Student: The target is a universal stress protein family protein from Rhodococcus.

Target sequence: MTAYSKRRRFHAGRRALEAIHIDGPVCQRPPCCHLVVGVDAHPGIHPALAFAIGFARQLNAELHVVHSIDLADYPIEPDSPRYEHEFAETLESERARTCATLASFGGPWSYELSPEDPVRLLTATANACDAVMIVIGTPRRGITSIIERISGESVLAHLIHHTHRPLLMIPDSAAFPGQPASPPASAP

Starting minibinder: SESKEERLDIIFNALKGLIESGEVKGYRKDLQFLLQKLKFGGEESEEDRELAEEFMKRLEAVIDENQN

In silico complex, binder last:
């Protein structure tokens, strides 16, 4: 069964900022429960997503993947003549990578890529499906990672305050089966 | 609907299965970052803290048994 996808444009009077929703393949057997995973911009395979796929298989769950777009994650020059093209191309790349990863799941899933606030989006998704758990990643390291750590702590603190569901955090260093390490850098 | 304990058992058995299958290798440190705060529709109670502590103790035992 192939995935069925839908696209919905977010029209806010600005340039096209697109919210994308994709439903995975139709499954004959209903899931036993629902699992929500929050992801963000990531340079490789998202460790939280990889973990959540394995976890969803064990649960016999439908997996709801939520990506809240944070414009700070994208190097955007607002007046650049290539702004809309670069942004749209980046979103399409992330959608394609996420869908390719989800194609290996083998169970029912959905994917939402949205500019909405991450706490509101995760909470609304989890409430709509009565998720048994919300899974999220932790901030990355480095100068940019320091800013992401602060944002991640803020998202975490707000989720703890606003949700009545168990939360599971997957560190960025988590290993998962079948993913080869990146080639080592040539310089020390 | 399911009780808190029933939901935790479902979650635990799924995590145990994931660990035993070897799908998440060498991730003992990764589980040390597990969020232990369990909320079940309200203020965190002493019972909720005890359930979370018991859950993590059981999970650590499974991790220890599967460290190869």
């Amino acid at each position: 069964m192939t995935a069925y996808s839908k696209r919905r444009r977010f029209h806010a009077g600005r340039r096209a900022l697109e919210a994308i929703h994709i439903d995975g393949p139709v499954c004959q057997r209903p899931p036993c429960c629902h699992l929500v995973v929050g992801v963000d911009a990531h340079p490789g395979i998202h460790p939280a997503l990889a973990f959540a796929i394995g976890f969803a298989r064990q649960l016999n769950a439908e997996l709801h993947v939520v990506h809240s777009i944070d414009l700070a994650d994208y190097p955007i020059e607002p007046d650049s003549p290539r702004y809309e093209h670069e942004f749209a191309e980046t979103l399409e790349s992330e959608r394609a990578r996420t869908c390719a990863t989800l194609a290996s799941f083998g169970g029912p899933w959905s994917y939402e890529l949205s500019p909405e606030d991450p706490v509101r989006l995760l909470t609304a998704t989890a409430n709509a499906c009565d998720a048994v758990m919300i899974v999220i990643g932790t901030p990355r390291r480095g100068i940019t990672s320091i800013i992401e750590r602060i944002s991640g702590e803020s998202v975490l603190a707000h989720l703890i305050h606003h949700t009545h569901r168990p939360l599971l955090m997957i560190p960025d260093s988590a290993a998962f089966p079948g993913q080869p390490a990146s080639p080592p850098a040539s310089a020390p | 609907s399911e009780s808190k304990e029933e939901r935790l058992d479902i979650i635990f058995n799924a995590l145990k299965g994931l660990i035993e299958s070897g799908e998440v290798k060498g991730y003992r440190k990764d589980l040390q970052f597990l969020l232990q705060k369990l909320k079940f529709g309200g203020e965190e109670s002493e019972e909720d803290r005890e359930l979370a502590e018991e859950f993590m103790k059981r999970l650590e035992a499974v991790i220890d048994e599967n460290q190869n």

Tutor: All structures and binding effects here are computed predictions, not experimental measurements.

Student: The first round is E23D/K25N/F33Y. What do the old residues touch?

Tutor: In the binder, loop residue Glu23 rests on target Pro177, Lys25 has no lasting partner, and Phe33 in helix 2 grazes target Met169 and Pro171. Predicted binding is essentially unchanged, so the parent sequence stays. The shorter Asp23 loses its contact while Tyr33 settles on Pro171, perhaps an even trade.

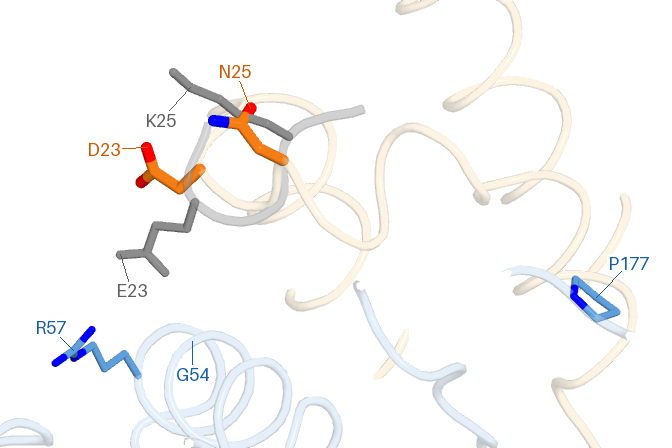
E23D/K25N near target Gly54, Arg57 and Pro177, with old side chains gray, new ones orange and target residues blue. Only one of the repeated predictions is pictured each time, with dashes for its possible hydrogen bonds; the description keeps to bonds found in a majority of the models.

Student: What about L18E/K25R?

Tutor: Binder Leu18, in helix 1, lies against Phe51, Gly54, Phe55 and Gln58 of a target helix; Lys25 is free. The pair is predicted to impair binding severely, and no reliable complex emerges. Burying a charge against two aromatic rings is the likely cost.

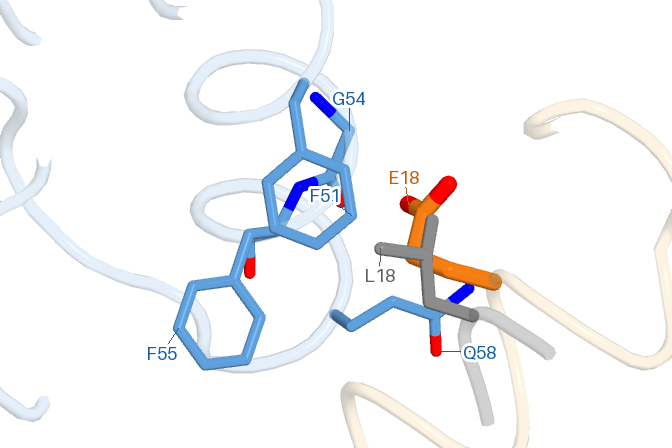
L18E beside target Phe51, Gly54, Phe55 and Gln58.

Student: And A14V/L18W/L35F, which are all hydrophobic?

Tutor: Binder Ala14, a turn before Leu18, meets target Phe55, Gln58 and Leu59, while loop residue Leu35 brushes target Leu168 and Met169. This variant is predicted to bind far more weakly. The binder shifts, and Trp18 leaves the leucine's site for target Phe176, suggesting too much bulk along helix 1.

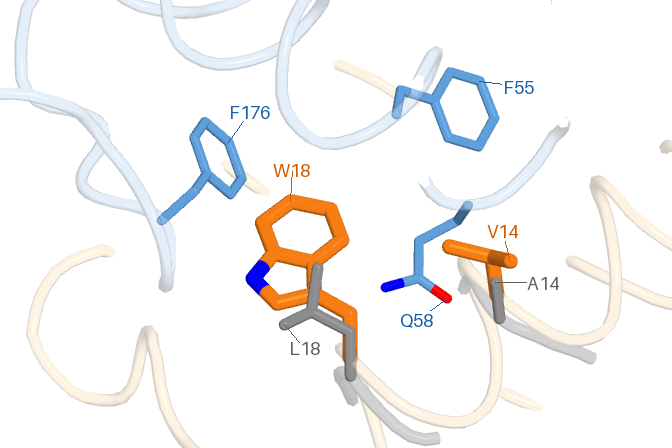
A14V/L18W near target Phe55, Gln58 and Phe176, with the old binder superimposed on the new pose.

Student: How does A14N/L35Y/K37V fare?

Tutor: Besides Ala14 and Leu35, it replaces binder Lys37, which lightly touches target Ile160 and Leu167. It is expected to reduce affinity sharply, with no dependable pose. Polar asparagine may fit poorly against target Phe55 and Leu59, though any of the edits could contribute.

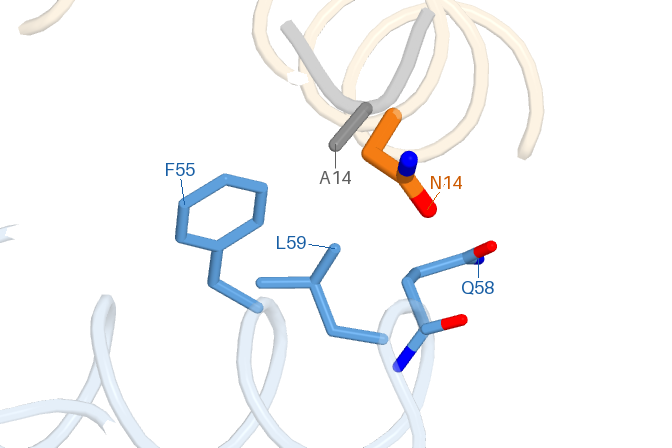
A14N beside target Phe55, Gln58 and Leu59.

Student: What happens with R7Q/S21D/E23W?

Tutor: Binder Arg7, in helix 1, forms a salt bridge with target Asp130 and a hydrogen bond to the Ala131 backbone. Binder Ser21 grazes target Gln58, and Glu23 meets target Pro177. The set is predicted to bind worse. In a shifted pose, Asp21 hydrogen-bonds to Gln58 and Trp23 covers target Phe51, Gly54, Phe176 and Pro177, but these gains may not repay the lost salt bridge.

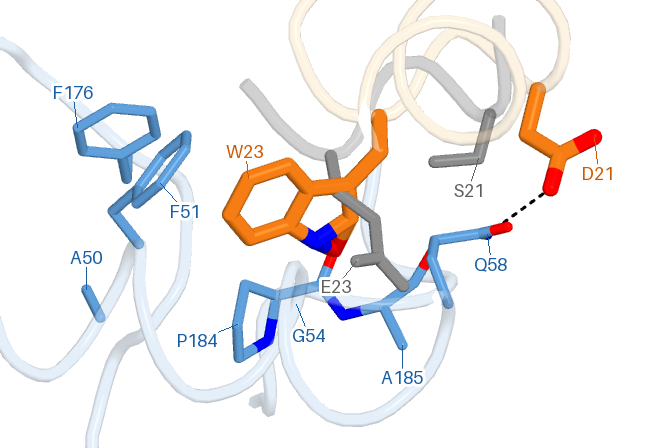
S21D/E23W near target Phe51, Gly54, Gln58 and Phe176.

Student: What does L18M/D30A/G41S do?

Tutor: Along with Leu18, it changes binder Asp30, which sits on target Pro171, and Gly41, which skims target His164. It is predicted to be tolerated without gain, so the parent sequence stands. Although the pose moves, Met18 keeps all the leucine's partners, probably because it is similarly sized and nonpolar.

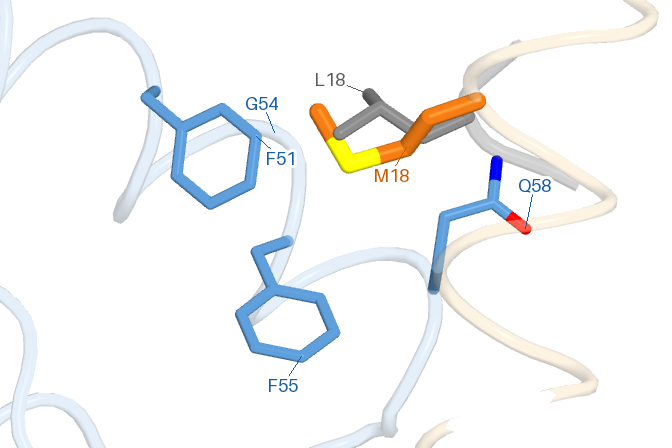
L18M against target Phe51, Gly54, Phe55 and Gln58.

Student: And A14G/L34F?

Tutor: Binder Ala14 sits against target Phe55, Gln58 and Leu59, and Leu34 in helix 2 against target Leu168. The pair is predicted to improve binding and becomes the parent sequence. Gly14 only brushes its neighbors, while Phe34 lies on target Met169. Less crowding under helix 1 could help, as could a broad ring on the target strand.

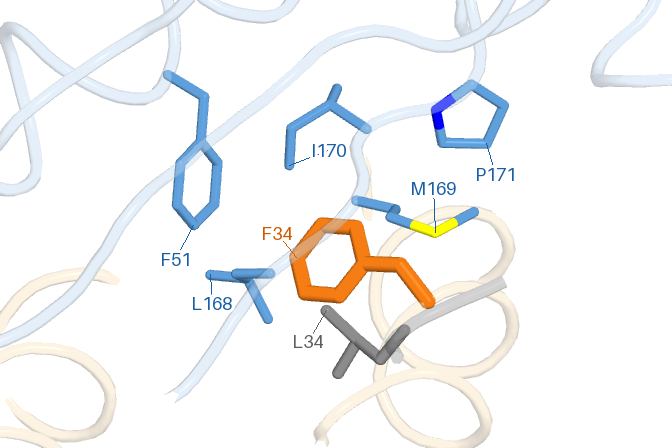
L34F among target Phe51, Leu168, Met169, Ile170 and Pro171.

Student: Where does E2K/G14A lead?

Tutor: Binder Glu2 now lies near the like-charged target Asp130, and Gly14 makes only light contact. The variant is predicted to bind more weakly. Lys2 finds no partner, Ala14 regains its old contacts, and binder Asp30 leaves target Pro171. That fits a preference for glycine at 14, although E2K clouds the comparison.

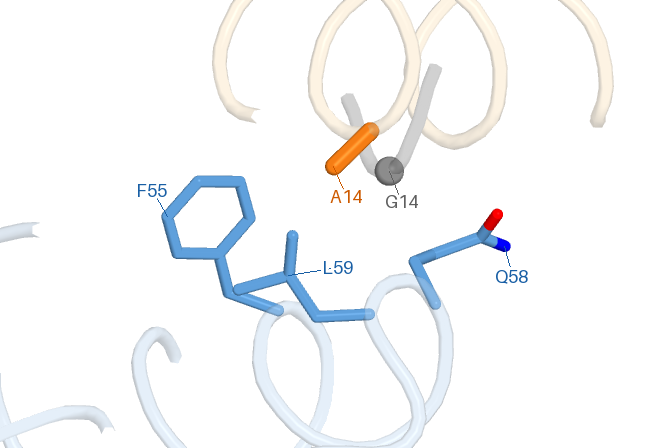
G14A beside target Phe55, Gln58 and Leu59.

Student: What about L15V/L38M?

Tutor: Binder Leu15, in helix 1, spans target Phe51 and Phe55, and loop residue Leu38 rests on target Pro166. These edits are expected to reduce affinity. Met38 adds target Leu168, but Val15 reaches only Phe55, so the shorter side chain may leave a gap.

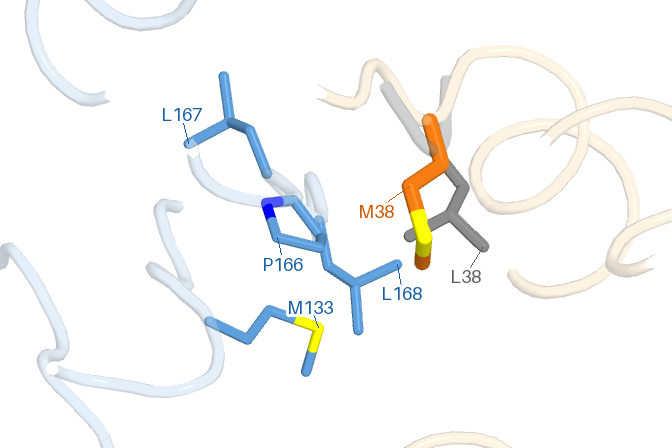
L38M near target Met133, Pro166, Leu167 and Leu168.

Student: How about L18K/K37N?

Tutor: Binder Leu18 occupies its site by target Phe51 and Phe55; Lys37 now has no stable partner. The pair is predicted to be highly damaging. As the binder moves, Lys18 keeps only target Gln58, despite Asn37 gaining a backbone hydrogen bond with target Met169. The aromatic patch seems to reject either charge.

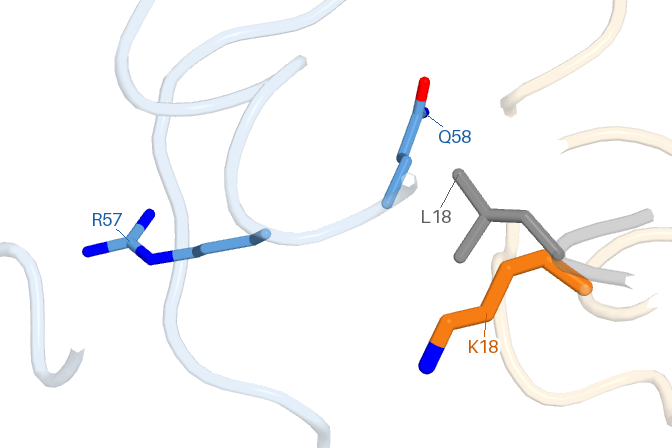
L18K near target Arg57 and Gln58, with the old binder superimposed on the new pose.

Student: What comes of G26R/G42Q?

Tutor: Both are binder loop glycines: Gly26 has no steady contact, and Gly42 skims target His161. Expected affinity hardly moves, and the parent sequence is kept. Arg26 stays unengaged and Gln42 leans on His161, apparently too peripheral a contact to matter.

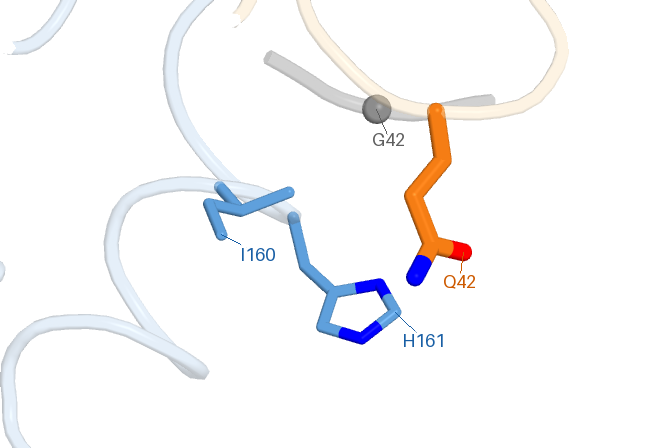
G42Q beside target Ile160 and His161.

Student: And S21Y/E23A?

Tutor: Binder Ser21 just reaches target Gln58, and Glu23 grazes target Gly54 and Pro177. This variant is predicted to bind much worse. The pose changes: Tyr21 has no partner, Ala23 makes a backbone hydrogen bond with target Met169, and binder Val24 leaves target Phe51. The light original contacts do not explain so large an effect.

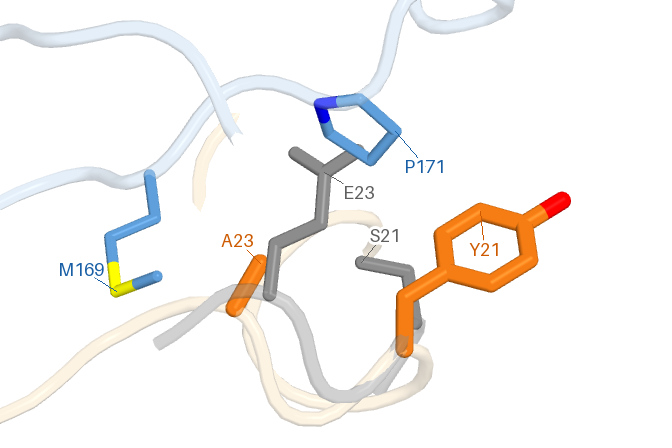
S21Y/E23A with target Met169 and Pro171, the old binder superimposed on the new pose.

Student: What is the effect of R7K/D30A?

Tutor: Binder Arg7 pairs with target Asp130, near target Arg165, and Asp30 touches target Pro171. Together the edits are predicted to impair binding. Lys7 retains the salt bridge and adds target Val132, and Ala30 still meets Pro171. Binder Val24 loses target Phe51, which may matter, but neither edit is clearly responsible.

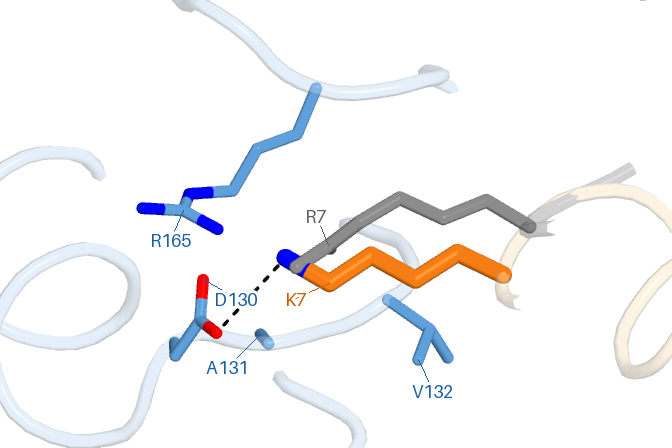
R7K among target Asp130, Ala131, Val132 and Arg165.

Student: How does I10V/Y27F/L31F do?

Tutor: Binder Ile10 brushes target Cys33 and Leu59, while Tyr27 in the loop and Leu31 in helix 2 both contact target Phe51. The set is predicted to bind about as well, leaving the parent sequence in place. Phe27 holds Phe51, suggesting the hydroxyl is dispensable, and Phe31 loses contact at little apparent cost.

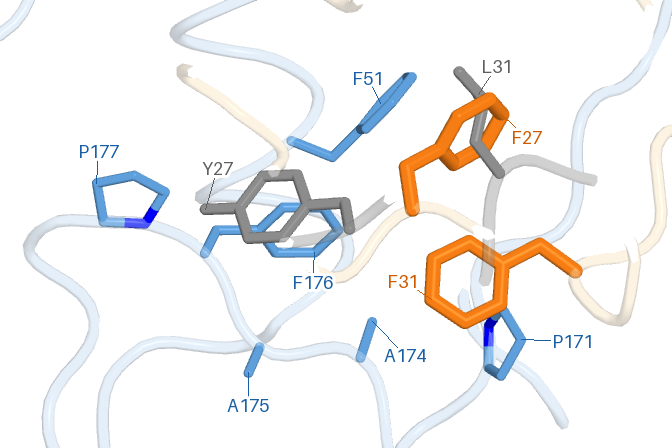
Y27F/L31F near target Phe51, Pro171 and Phe176.

Student: What about S21G/F33R/L38Y?

Tutor: Binder Ser21 grazes target Gln58, Phe33 now lacks a steady partner, and Leu38 sits on target Pro166. Affinity is expected to fall. Tyr38 adds target Met133, but binder Val24 and Asp30 lose target Phe51 and Pro171. Glycine may loosen the end of helix 1, or tyrosine may displace the binder slightly.

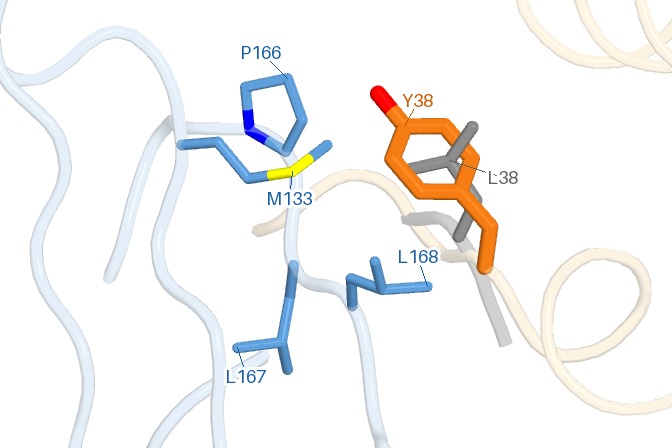
L38Y near target Met133, Pro166, Leu167 and Leu168.

Student: And G14N/F40M?

Tutor: Binder Gly14 faces target Phe55, Gln58 and Leu59, and loop residue Phe40 lies on target Pro166. The pair is predicted to be severely damaging, with no trustworthy pose. Both variants carrying Asn14 end this way, which points to a cramped, nonpolar site, though losing the Phe40 ring may also count.

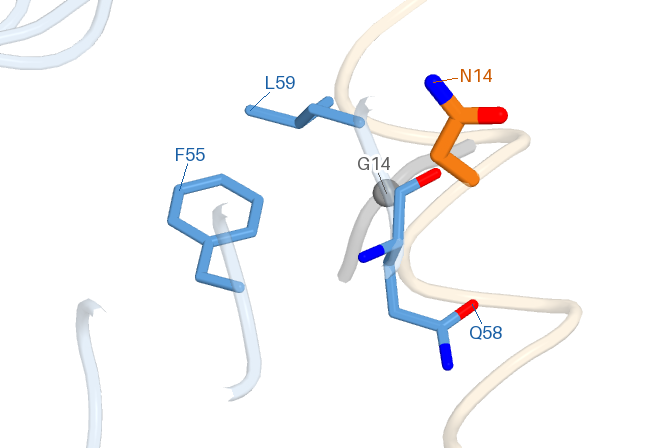
G14N beside target Phe55, Gln58 and Leu59, with the variant superimposed on the earlier design's pose.

Student: What does R7K/G26Q/G42P give?

Tutor: Binder Arg7 bridges to target Asp130, Gly26 is unengaged, and Gly42 skims target His161. The combination is predicted to bind more tightly and becomes the parent sequence. Lys7 keeps the bridge, Gln26 brushes target Ala175 through Pro177, and Pro42 rests on target His164. In the shifted pose, binder Phe34 and Gln36 form backbone hydrogen bonds with target Met169 and Leu167. Proline may stiffen the loop in a shape that suits this pairing. R7K also appears in a variant predicted to be weaker, so it cannot simply take the credit.

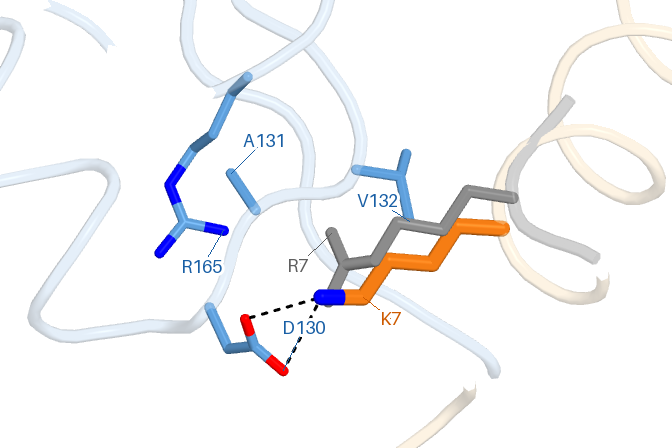
R7K beside target Asp130, Ala131, Val132 and Arg165.

Student: Which design is best overall?

Tutor: The one carrying R7K/A14G/G26Q/L34F/G42P, which is predicted to bind far better than the start, with a confidently modelled interface.

Final sequence: SESKEEKLDIIFNGLKGLIESGEVKQYRKDLQFFLQKLKFGPEESEEDRELAEEFMKRLEAVIDENQN

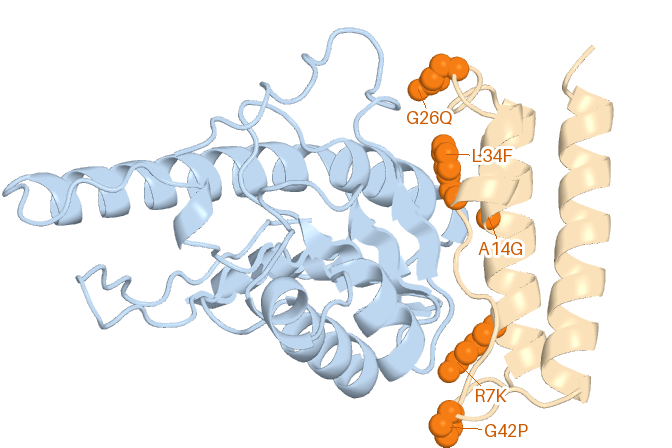
The final complex, with the target pale blue, the binder pale orange and side chains that differ from the start as orange spheres.

Student: So what does this target want from a binder?

Tutor: The predictions favor nonpolar cover for target Phe51 and Phe55: leucine at binder position 15 and leucine or methionine at 18, supported by Val24 and an aromatic ring at 27. They favor minimal bulk at 14, ideally glycine, and a positive side chain at 7 for target Asp130.

Along the target strand from Leu167 to Ile170, they favor phenylalanine at binder position 34 and backbone hydrogen bonds from 34, 36 and 37. Binder Ile11 and Phe40 cover target Pro166, and Pro42 meets target His164.

They argue against charge or tryptophan at 18, valine or asparagine at 14, and shortening 15. Extra contacts alone do not ensure better predicted binding, and since the edits come in groups, each single-residue preference remains an inference.